# Substitutions in a minibinder against a VapC family toxin

The target was a type II toxin-antitoxin system VapC family toxin from Cyanophyceae.

Target sequence: MSHKKAYIDSGVLITAFQGIQSASIKAYQILNDENRQFASSRFVQLEVLPKATFNKQQEEIEFYETFFLAVNYWATDLEKIIQNAHEIAGTYGLAAMDALHVAAALQIRPLA

Starting minibinder, 82 residues: QRRALRRRTLRLFLRRAAGGDPDSPLARALPRFLFGILRRLADSDELRAEIEAIEAEHERRGGRFSPELEARLERVVEEVFR

Computed backbone of the complex, before any changes:
Amino acid sequence: MSHKKAYIDSGVLITAFQGIQSASIKAYQILNDENRQFASSRFVQLEVLPKATFNKQQEEIEFYETFFLAVNYWATDLEKIIQNAHEIAGTYGLAAMDALHVAAALQIRPLA
Amino acid sequence: QRRALRRRTLRLFLRRAAGGDPDSPLARALPRFLFGILRRLADSDELRAEIEAIEAEHERRGGRFSPELEARLERVVEEVFR
Repeated sequence: MSHKKAYIDSGVLITAFQGIQSASIKAYQILNDENRQFASSRFVQLEVLPKATFNKQQEEIEFYETFFLAVNYWATDLEKIIQNAHEIAGTYGLAAMDALHVAAALQIRPLA
Repeated sequence: QRRALRRRTLRLFLRRAAGGDPDSPLARALPRFLFGILRRLADSDELRAEIEAIEAEHERRGGRFSPELEARLERVVEEVFR
């Protein structure tokens, strides 16, 4: 297997854009890993783009949209993601967005 | 829309690189992110080779850009986002 899929959640992108010292360095270690192909979902877009748009943070919008152009794998079965997120949140006590990201990542990442 | 994205993206990375300690790990990480995005989006071996050549020259210069290197990068960005 020459490339591995990496679901990049909102926290990684927000931290990378903020550029705050050691946390931003770790975010770029993930984003700059040439051995990984990016995966995402419309839930990540919903989490980062509307807030940046409302706050008129054009540079922030540009950063996120540049990343989204480079995404190779989109988790697109949204109804199944929502259904699975209900089960995940109920089992592990996750907040709604965390459960959606876990469910989307599982849709992308094949487990052996 | 991709043209506007391309100009703002390059300006963002150059401004952020200039705004901090040029020798810091973050100052090196931002150009690497841009080069990585360009490589992922490039649609020809010729374009990928030019991106790698720009990156190699950037590294040789200690992580700094020159007007000539910025011009090469601008052409690559224009091509990738056309």

Binder helix 1 lay along a target helix carrying an acidic patch (Glu59, Glu62, Glu65). Binder helix 2 covered a more hydrophobic surface, including target Tyr28, Leu31, Phe63 and Ala70, and reached the loop around target Asp33. All structures and binding outcomes here came from computational prediction, and none was measured experimentally.

## The acidic patch and the edges of the site

Step 1 made R16I in the starting design, the current lead at the outset. Binder Arg16, in helix 1, had rested against target Phe17 and hydrogen-bonded to its backbone. The substitution was expected to hurt. Ile16 found no lasting partner, and binder Leu5 and Thr9 lost target Glu62 and Thr66, respectively. Isoleucine has neither arginine's reach nor its side-chain hydrogen-bond donors, which may have loosened the helix.

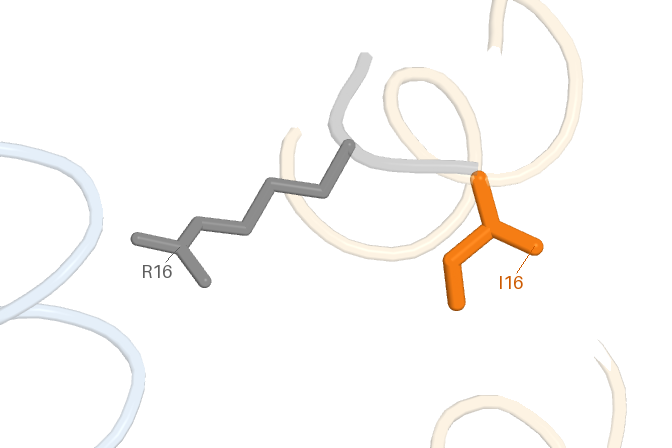
R16I, with the old binder overlaid on the new pose, the old side chain gray and the new orange; target residues, blue in other close-ups, are too distant to appear. The close-ups each come from a single predicted structure, whose polar contacts are dashed; only those that persist from model to model count as bonds in the text.

Step 2 combined L5K, F13H, L30F and R39Q. Binder Leu5 had touched target Glu62, Glu65 and Leu69, while Phe13 had no regular partner. Binder Leu30 lay against target Tyr28, and Arg39 paired with target Glu34. Together they were expected to hurt. Lys5 formed a salt bridge with target Glu65, His13 hydrogen-bonded to target Thr66 and nearby backbone, and Phe30 added target Phe63. Losing the nonpolar packing at position 5 and the salt bridge at 39 may have outweighed these gains.

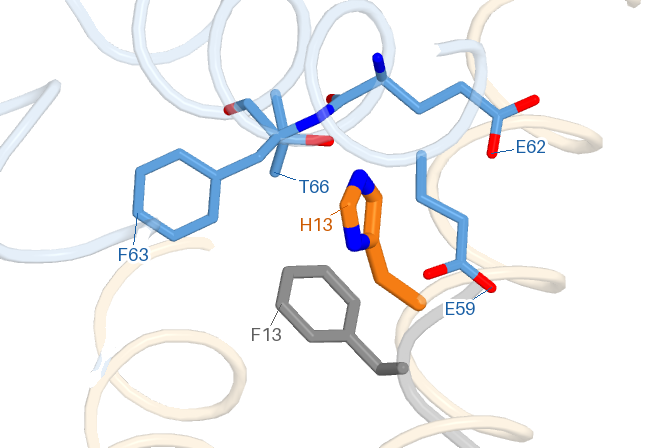
F13H with target Glu59, Glu62, Phe63 and Thr66, the old binder overlaid on the new pose.

Step 3 introduced R32W and L41F in helix 2, where Arg32 had grazed target Asn32 and Leu41 had sat against target Leu69 and Ala70. This pair was expected to hurt badly. No reliable binding arrangement emerged, so crowding by either aromatic ring remained a guess.

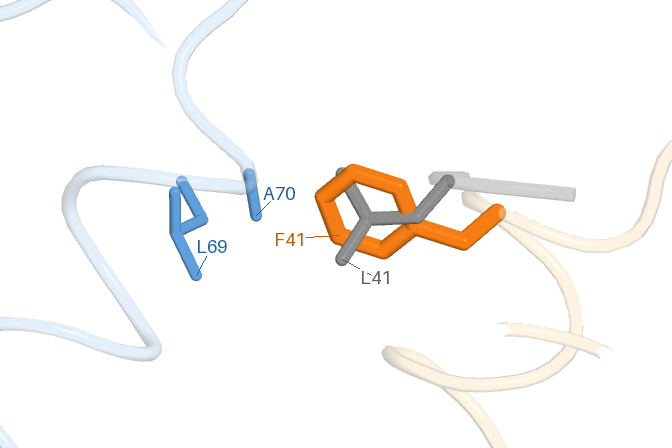
L41F beside target Leu69 and Ala70.

Step 4 tried L5W, R39Y, R40K and L41I. Binder Arg40 had hydrogen-bonded to the backbone of target Asp33 and Arg36 and lain against target Phe38 and Ala70; the other positions had the contacts described above. The set was expected to hurt severely. The binder could not be placed with confidence. Lysine may have failed to replace arginine's hydrogen bonds, but no substitution could be singled out.

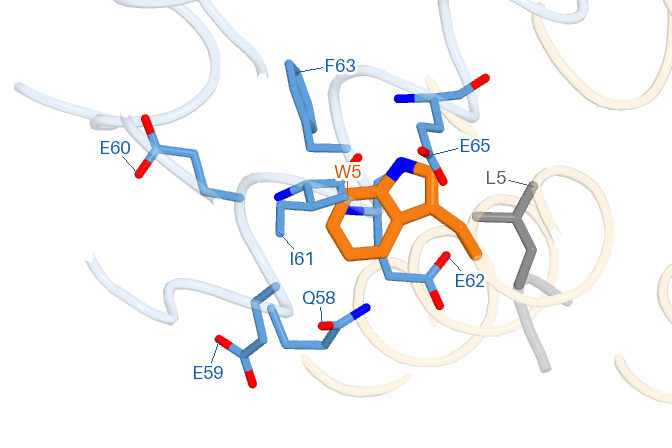
L5W overlaid on the earlier pose, with target Gln58 through Phe63 and Glu65.

Step 5 paired R8L with R16K. Binder Arg8 had touched target Gln58 and formed a salt bridge with target Glu62, while Arg16 held target Phe17. The changes were expected to hurt greatly, and left the pose uncertain. Removing a positive charge beside the acidic patch was one plausible contributor.

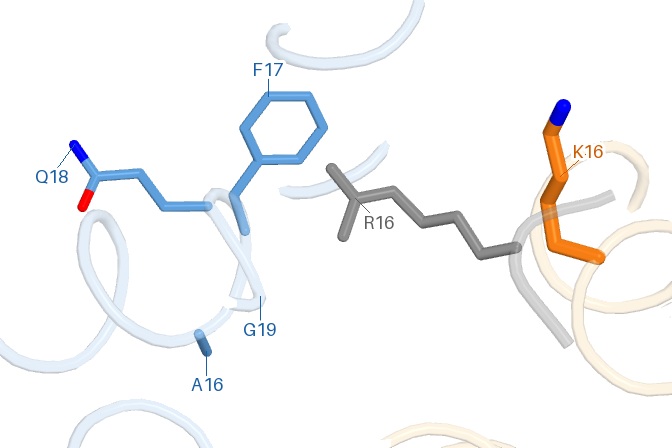
R16K overlaid on the earlier pose, near target Ala16, Phe17, Gln18 and Gly19.

Step 6 made L5F and R16K, replacing the leucine beside target Glu62, Glu65 and Leu69 and the arginine on target Phe17. This was expected to hurt. The binder adopted a different pose, with Phe5 among target Leu31, Phe38, Phe63, Thr66, Phe67 and Ala70, and Lys16 only brushing the target around Phe17. The new ring may have competed for the surface that helix 2 had occupied.

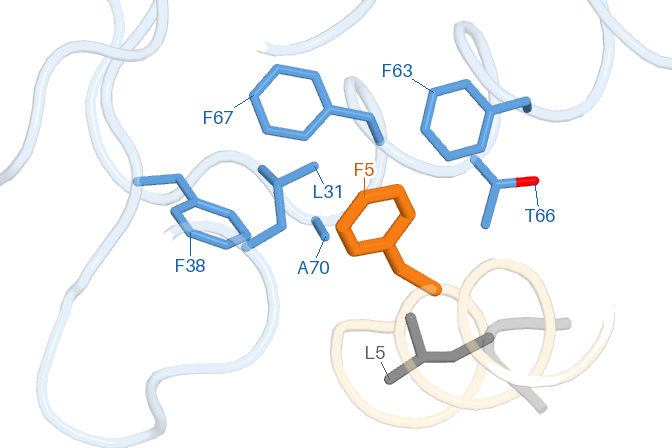
L5F among target Leu31, Phe38, Phe63, Thr66, Phe67 and Ala70, the old binder overlaid on the new pose.

## Around target Thr66 and Tyr28

Step 7 combined T9A and L30E. Binder Thr9 had touched and hydrogen-bonded to target Thr66, and Leu30 had leaned on target Tyr28. The pair was expected to help and became the current lead. Ala9 scarcely reached target Thr66, while Glu30 stayed against the tyrosine. Binder Arg16 took over the salt bridge to target Glu59 from binder Arg15, and Phe33 gained target Phe67. A small, helix-favoring alanine may have let the binder settle differently, though its effect was not isolated.

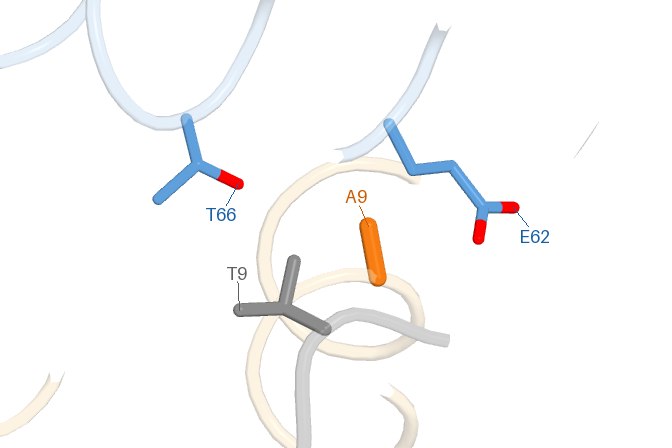
T9A beside target Glu62 and Thr66.

Step 8 added L5V and G36K. In the current lead, Leu5 had no persistent contact and Gly36 only skimmed target Glu34. These substitutions were expected to hurt. Val5 met target Glu62, while Lys36 hydrogen-bonded to the backbone of target Leu31, Asp33 and Arg36 and lay on target Phe38. Binder Arg40 lost target Arg36 and Phe38, suggesting that the lysine had displaced it.

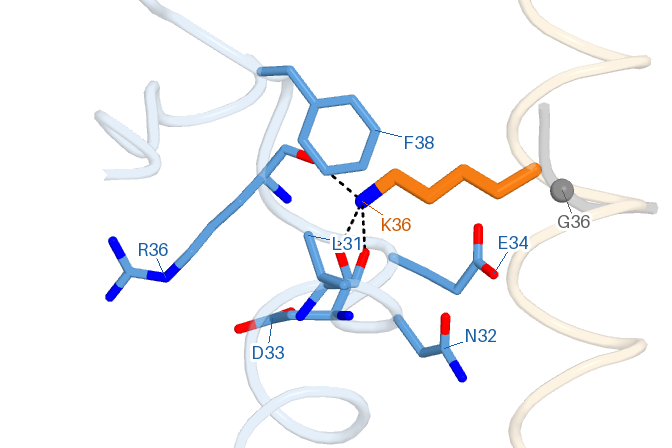
G36K with target Leu31 through Glu34, Arg36 and Phe38.

Step 9 made L5V, L12F, L26V and P31A. Binder Leu5 and Pro31 lacked regular partners, Leu12 grazed target Glu62, and Leu26 touched target Gly19 and Tyr28. Expected to help, all four were carried forward. Phe12 rested on target Glu62, and Val26 nestled among target Gly19, Gln21, Ser24 and Ile25; Val5 and Ala31 made no lasting contact. Closer packing, or removal of a proline from helix 2, could have accounted for the gain.

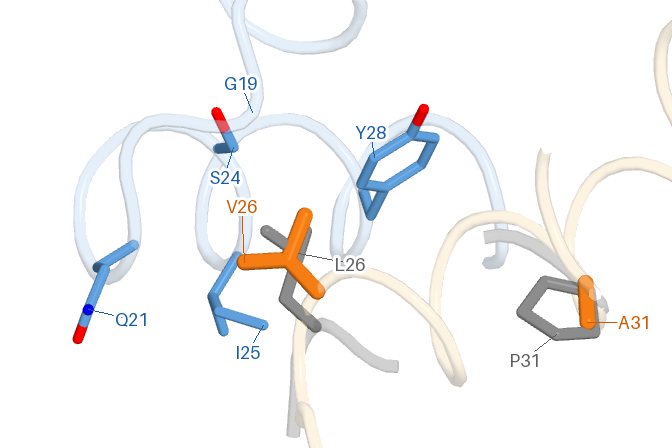
L26V and P31A with target Gly19, Gln21, Ser24, Ile25 and Tyr28.

## The hydrophobic center and its surroundings

Step 10 tested F33L. Binder Phe33 had sat among target Tyr28, Leu31, Phe63 and Phe67, with a backbone hydrogen bond to target Asn32. Leucine was expected to hurt. It kept these contacts except target Phe67, and binder Ala9 gained target Glu65 and Thr66. The larger ring probably filled this aromatic pocket more completely.

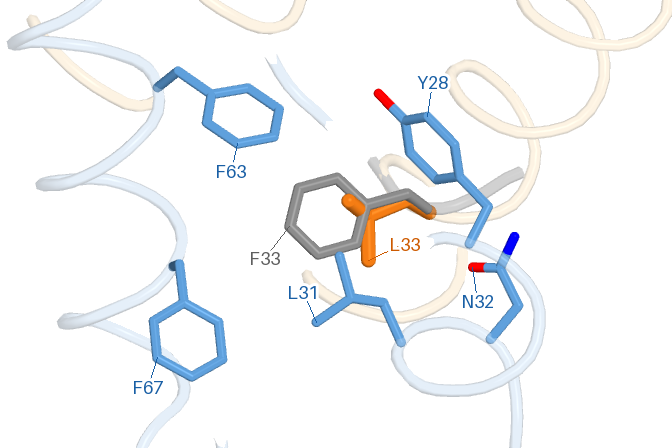
F33L among target Tyr28, Leu31, Asn32, Phe63 and Phe67.

Step 11 placed I37P in helix 2, where isoleucine had contacted target Thr66 and Ala70. Proline was expected to hurt severely, and no dependable pose was found. Lacking a backbone amide hydrogen, it probably disrupted the helix between binder Phe33 and Arg40.

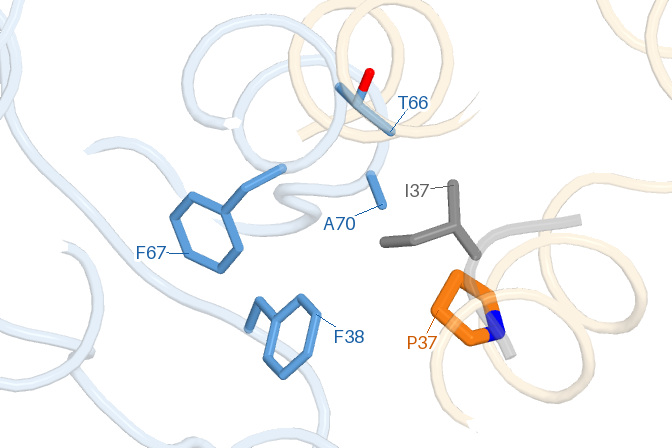
I37P overlaid on the earlier pose, with target Phe38, Thr66, Phe67 and Ala70.

Step 12 made A18K at a helix 1 position with no stable target contact. The substitution was expected to help and joined the current lead. Lys18 also had no partner on the target, although binder Phe12 gained target Thr66. The contacts did not clearly explain the improvement.

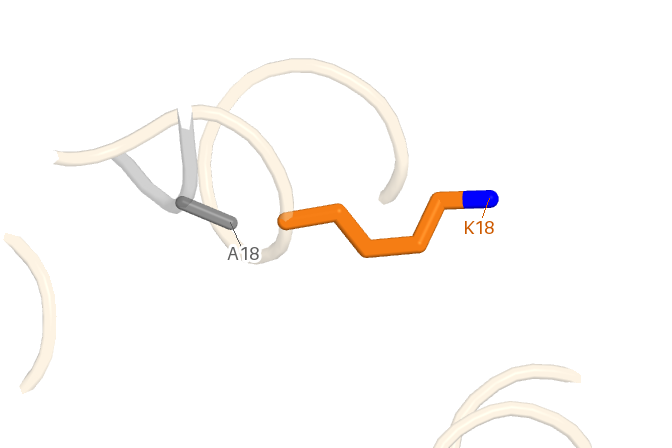
A18K, with no target residue near enough to draw.

Step 13 tested G36K alone, at a glycine that had no consistent contact. It was expected to hurt. Lys36 hydrogen-bonded to the backbone of target Leu31 and Asp33 and covered target Phe38, while binder Arg40 lost that ring and its hydrogen bonds to the target backbone. As in step 8, the two long cationic side chains apparently competed for one site.

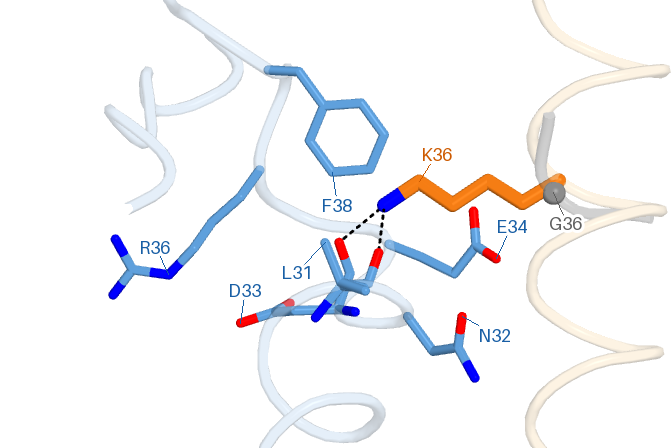
G36K beside target Leu31 through Glu34, Arg36 and Phe38.

Step 14 reversed a charge with E30K. In the current lead, Glu30 both touched and hydrogen-bonded to target Tyr28. The reversal was expected to hurt. Lys30 kept the packing without the hydrogen bond, and in helix 1 Val5 lost target Glu65 and Leu69 while Arg8 lost its salt bridge to target Glu65. Glutamate probably suited this position because it can accept a hydrogen bond from the tyrosine hydroxyl.

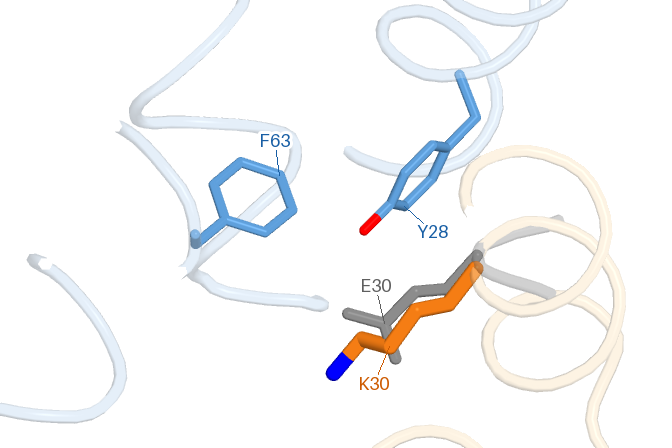
E30K with target Tyr28 and Phe63.

Step 15 combined F13I and I37V. Binder Phe13 had no regular partner, and Ile37 at this point touched only target Ala70. The pair was expected to help, and both were kept. Ile13 and Val37 each reached target Thr66, with Val37 retaining Ala70. Binder Arg8 gained packing on target Glu62, while Phe12, Leu41 and Phe81 lost target Thr66, Ala70 and Leu69, respectively. Smaller branched side chains may have fitted better around the threonine, but neither could be credited alone.

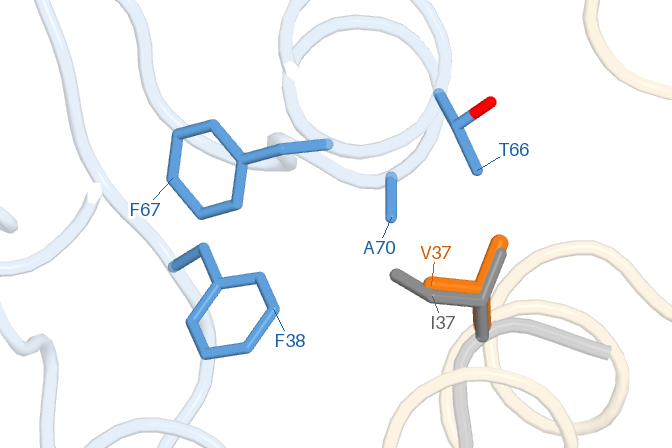
I37V with target Phe38, Thr66, Phe67 and Ala70.

Step 16 tried V37Y, replacing the valine against target Thr66 and Ala70. Tyrosine was expected to hurt greatly. It touched the same residues, but binder Arg16 lost its salt bridge to target Glu59, Glu30 its hydrogen bond to target Tyr28, and Phe33 its contact with target Phe38. The bulky ring probably shifted the rest of the interface out of position.

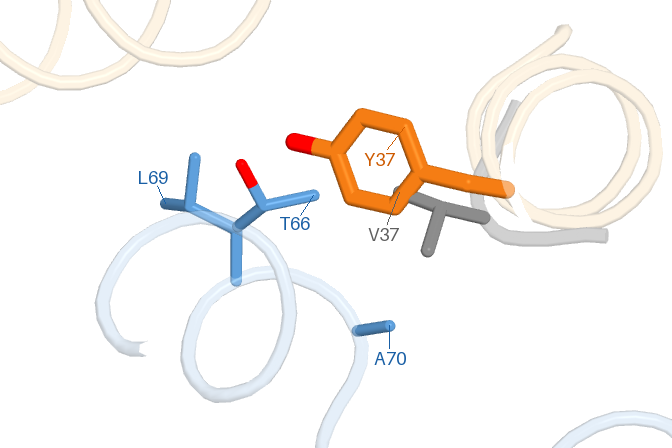
V37Y beside target Thr66, Leu69 and Ala70.

## The start of helix 2 and the flanking contacts

Step 17 made R8Y, P25T, E30V and R40V. Binder Arg8 had touched target Glu62 and paired with Glu65, Pro25 had brushed target Ile25, and Glu30 had hydrogen-bonded to target Tyr28. Binder Arg40 held target Phe38, Ala70 and the Arg36 backbone. The combination was expected to hurt badly and yielded no trustworthy pose. Removing several polar anchors at once was a likely cause.

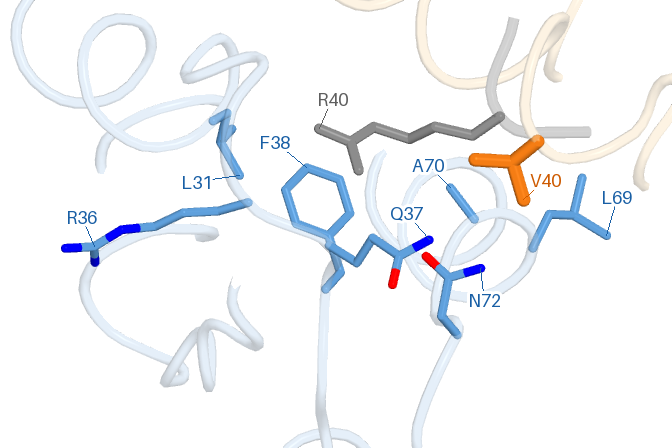
R40V with target Leu31, Arg36, Gln37, Phe38, Leu69, Ala70 and Asn72.

Step 18 tested V26Q, where valine had lain among target Gly19, Gln21, Ser24 and Ile25. It was expected to make little difference, and the current lead kept valine. Gln26 hydrogen-bonded to target Ser24 and the backbone of target Gly19 and Gln21, apparently offsetting its reduced packing.

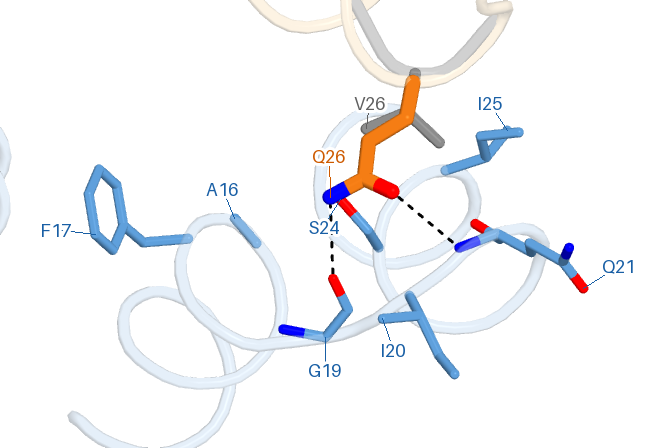
V26Q with target residues including Gly19, Gln21, Ser24 and Ile25.

Step 19 combined F12L, V26Q, E30L and V37F. Binder Phe12 had covered target Glu62 and Phe63, Val26 the patch around target Ser24, Glu30 target Tyr28, and Val37 target Thr66 and Ala70. This set was expected to hurt severely. The binder's placement was unresolved. An aromatic at 37 and the loss of Glu30 echoed steps 16 and 14, though their shares could not be separated.

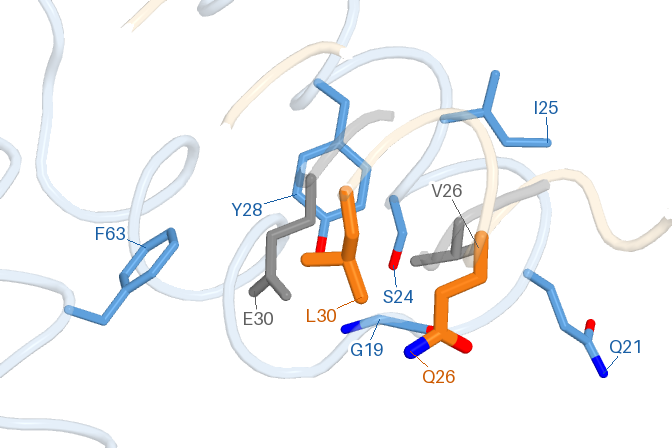
V26Q and E30L with target Gly19, Gln21, Ser24, Ile25, Tyr28 and Phe63.

## The whole interface

The best design came from step 15 and carried L5V, T9A, L12F, F13I, A18K, L26V, L30E, P31A and I37V. It was predicted to be far better than the start, with a confidently modelled interface.

Final sequence: QRRAVRRRALRFILRRAKGGDPDSPVARAEARFLFGVLRRLADSDELRAEIEAIEAEHERRGGRFSPELEARLERVVEEVFR

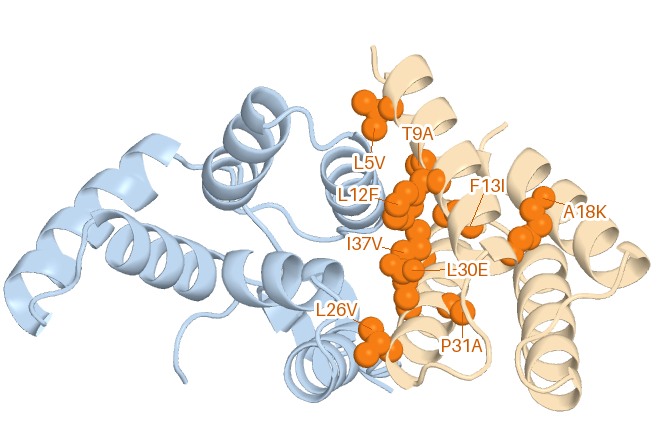
The final complex, with the target pale blue, the binder pale orange and side chains that differ from the start as orange spheres.

The predictions favored a binder with an unbroken helix 2, presenting phenylalanine at 33 to the target's aromatic pocket and a compact branched residue at 37 to target Thr66 and Ala70. On either side, they favored glutamate at 30 for target Tyr28, and an unobstructed Arg40 for target Phe38 and the Arg36 backbone. Binder position 26 accepted valine's packing or glutamine's hydrogen bonds.

In helix 1, the preferred design set arginines at 8, 15 and 16 against the acidic patch, with Ala9, Phe12 and Ile13 over target Glu62, Phe63 and Thr66, although those nonpolar residues arrived only in combinations. Lysine at 18 was favored without contacting the target. The predictions argued against proline or a large aromatic at 37, lysine at 30 or 36, leucine at 33 and isoleucine at 16.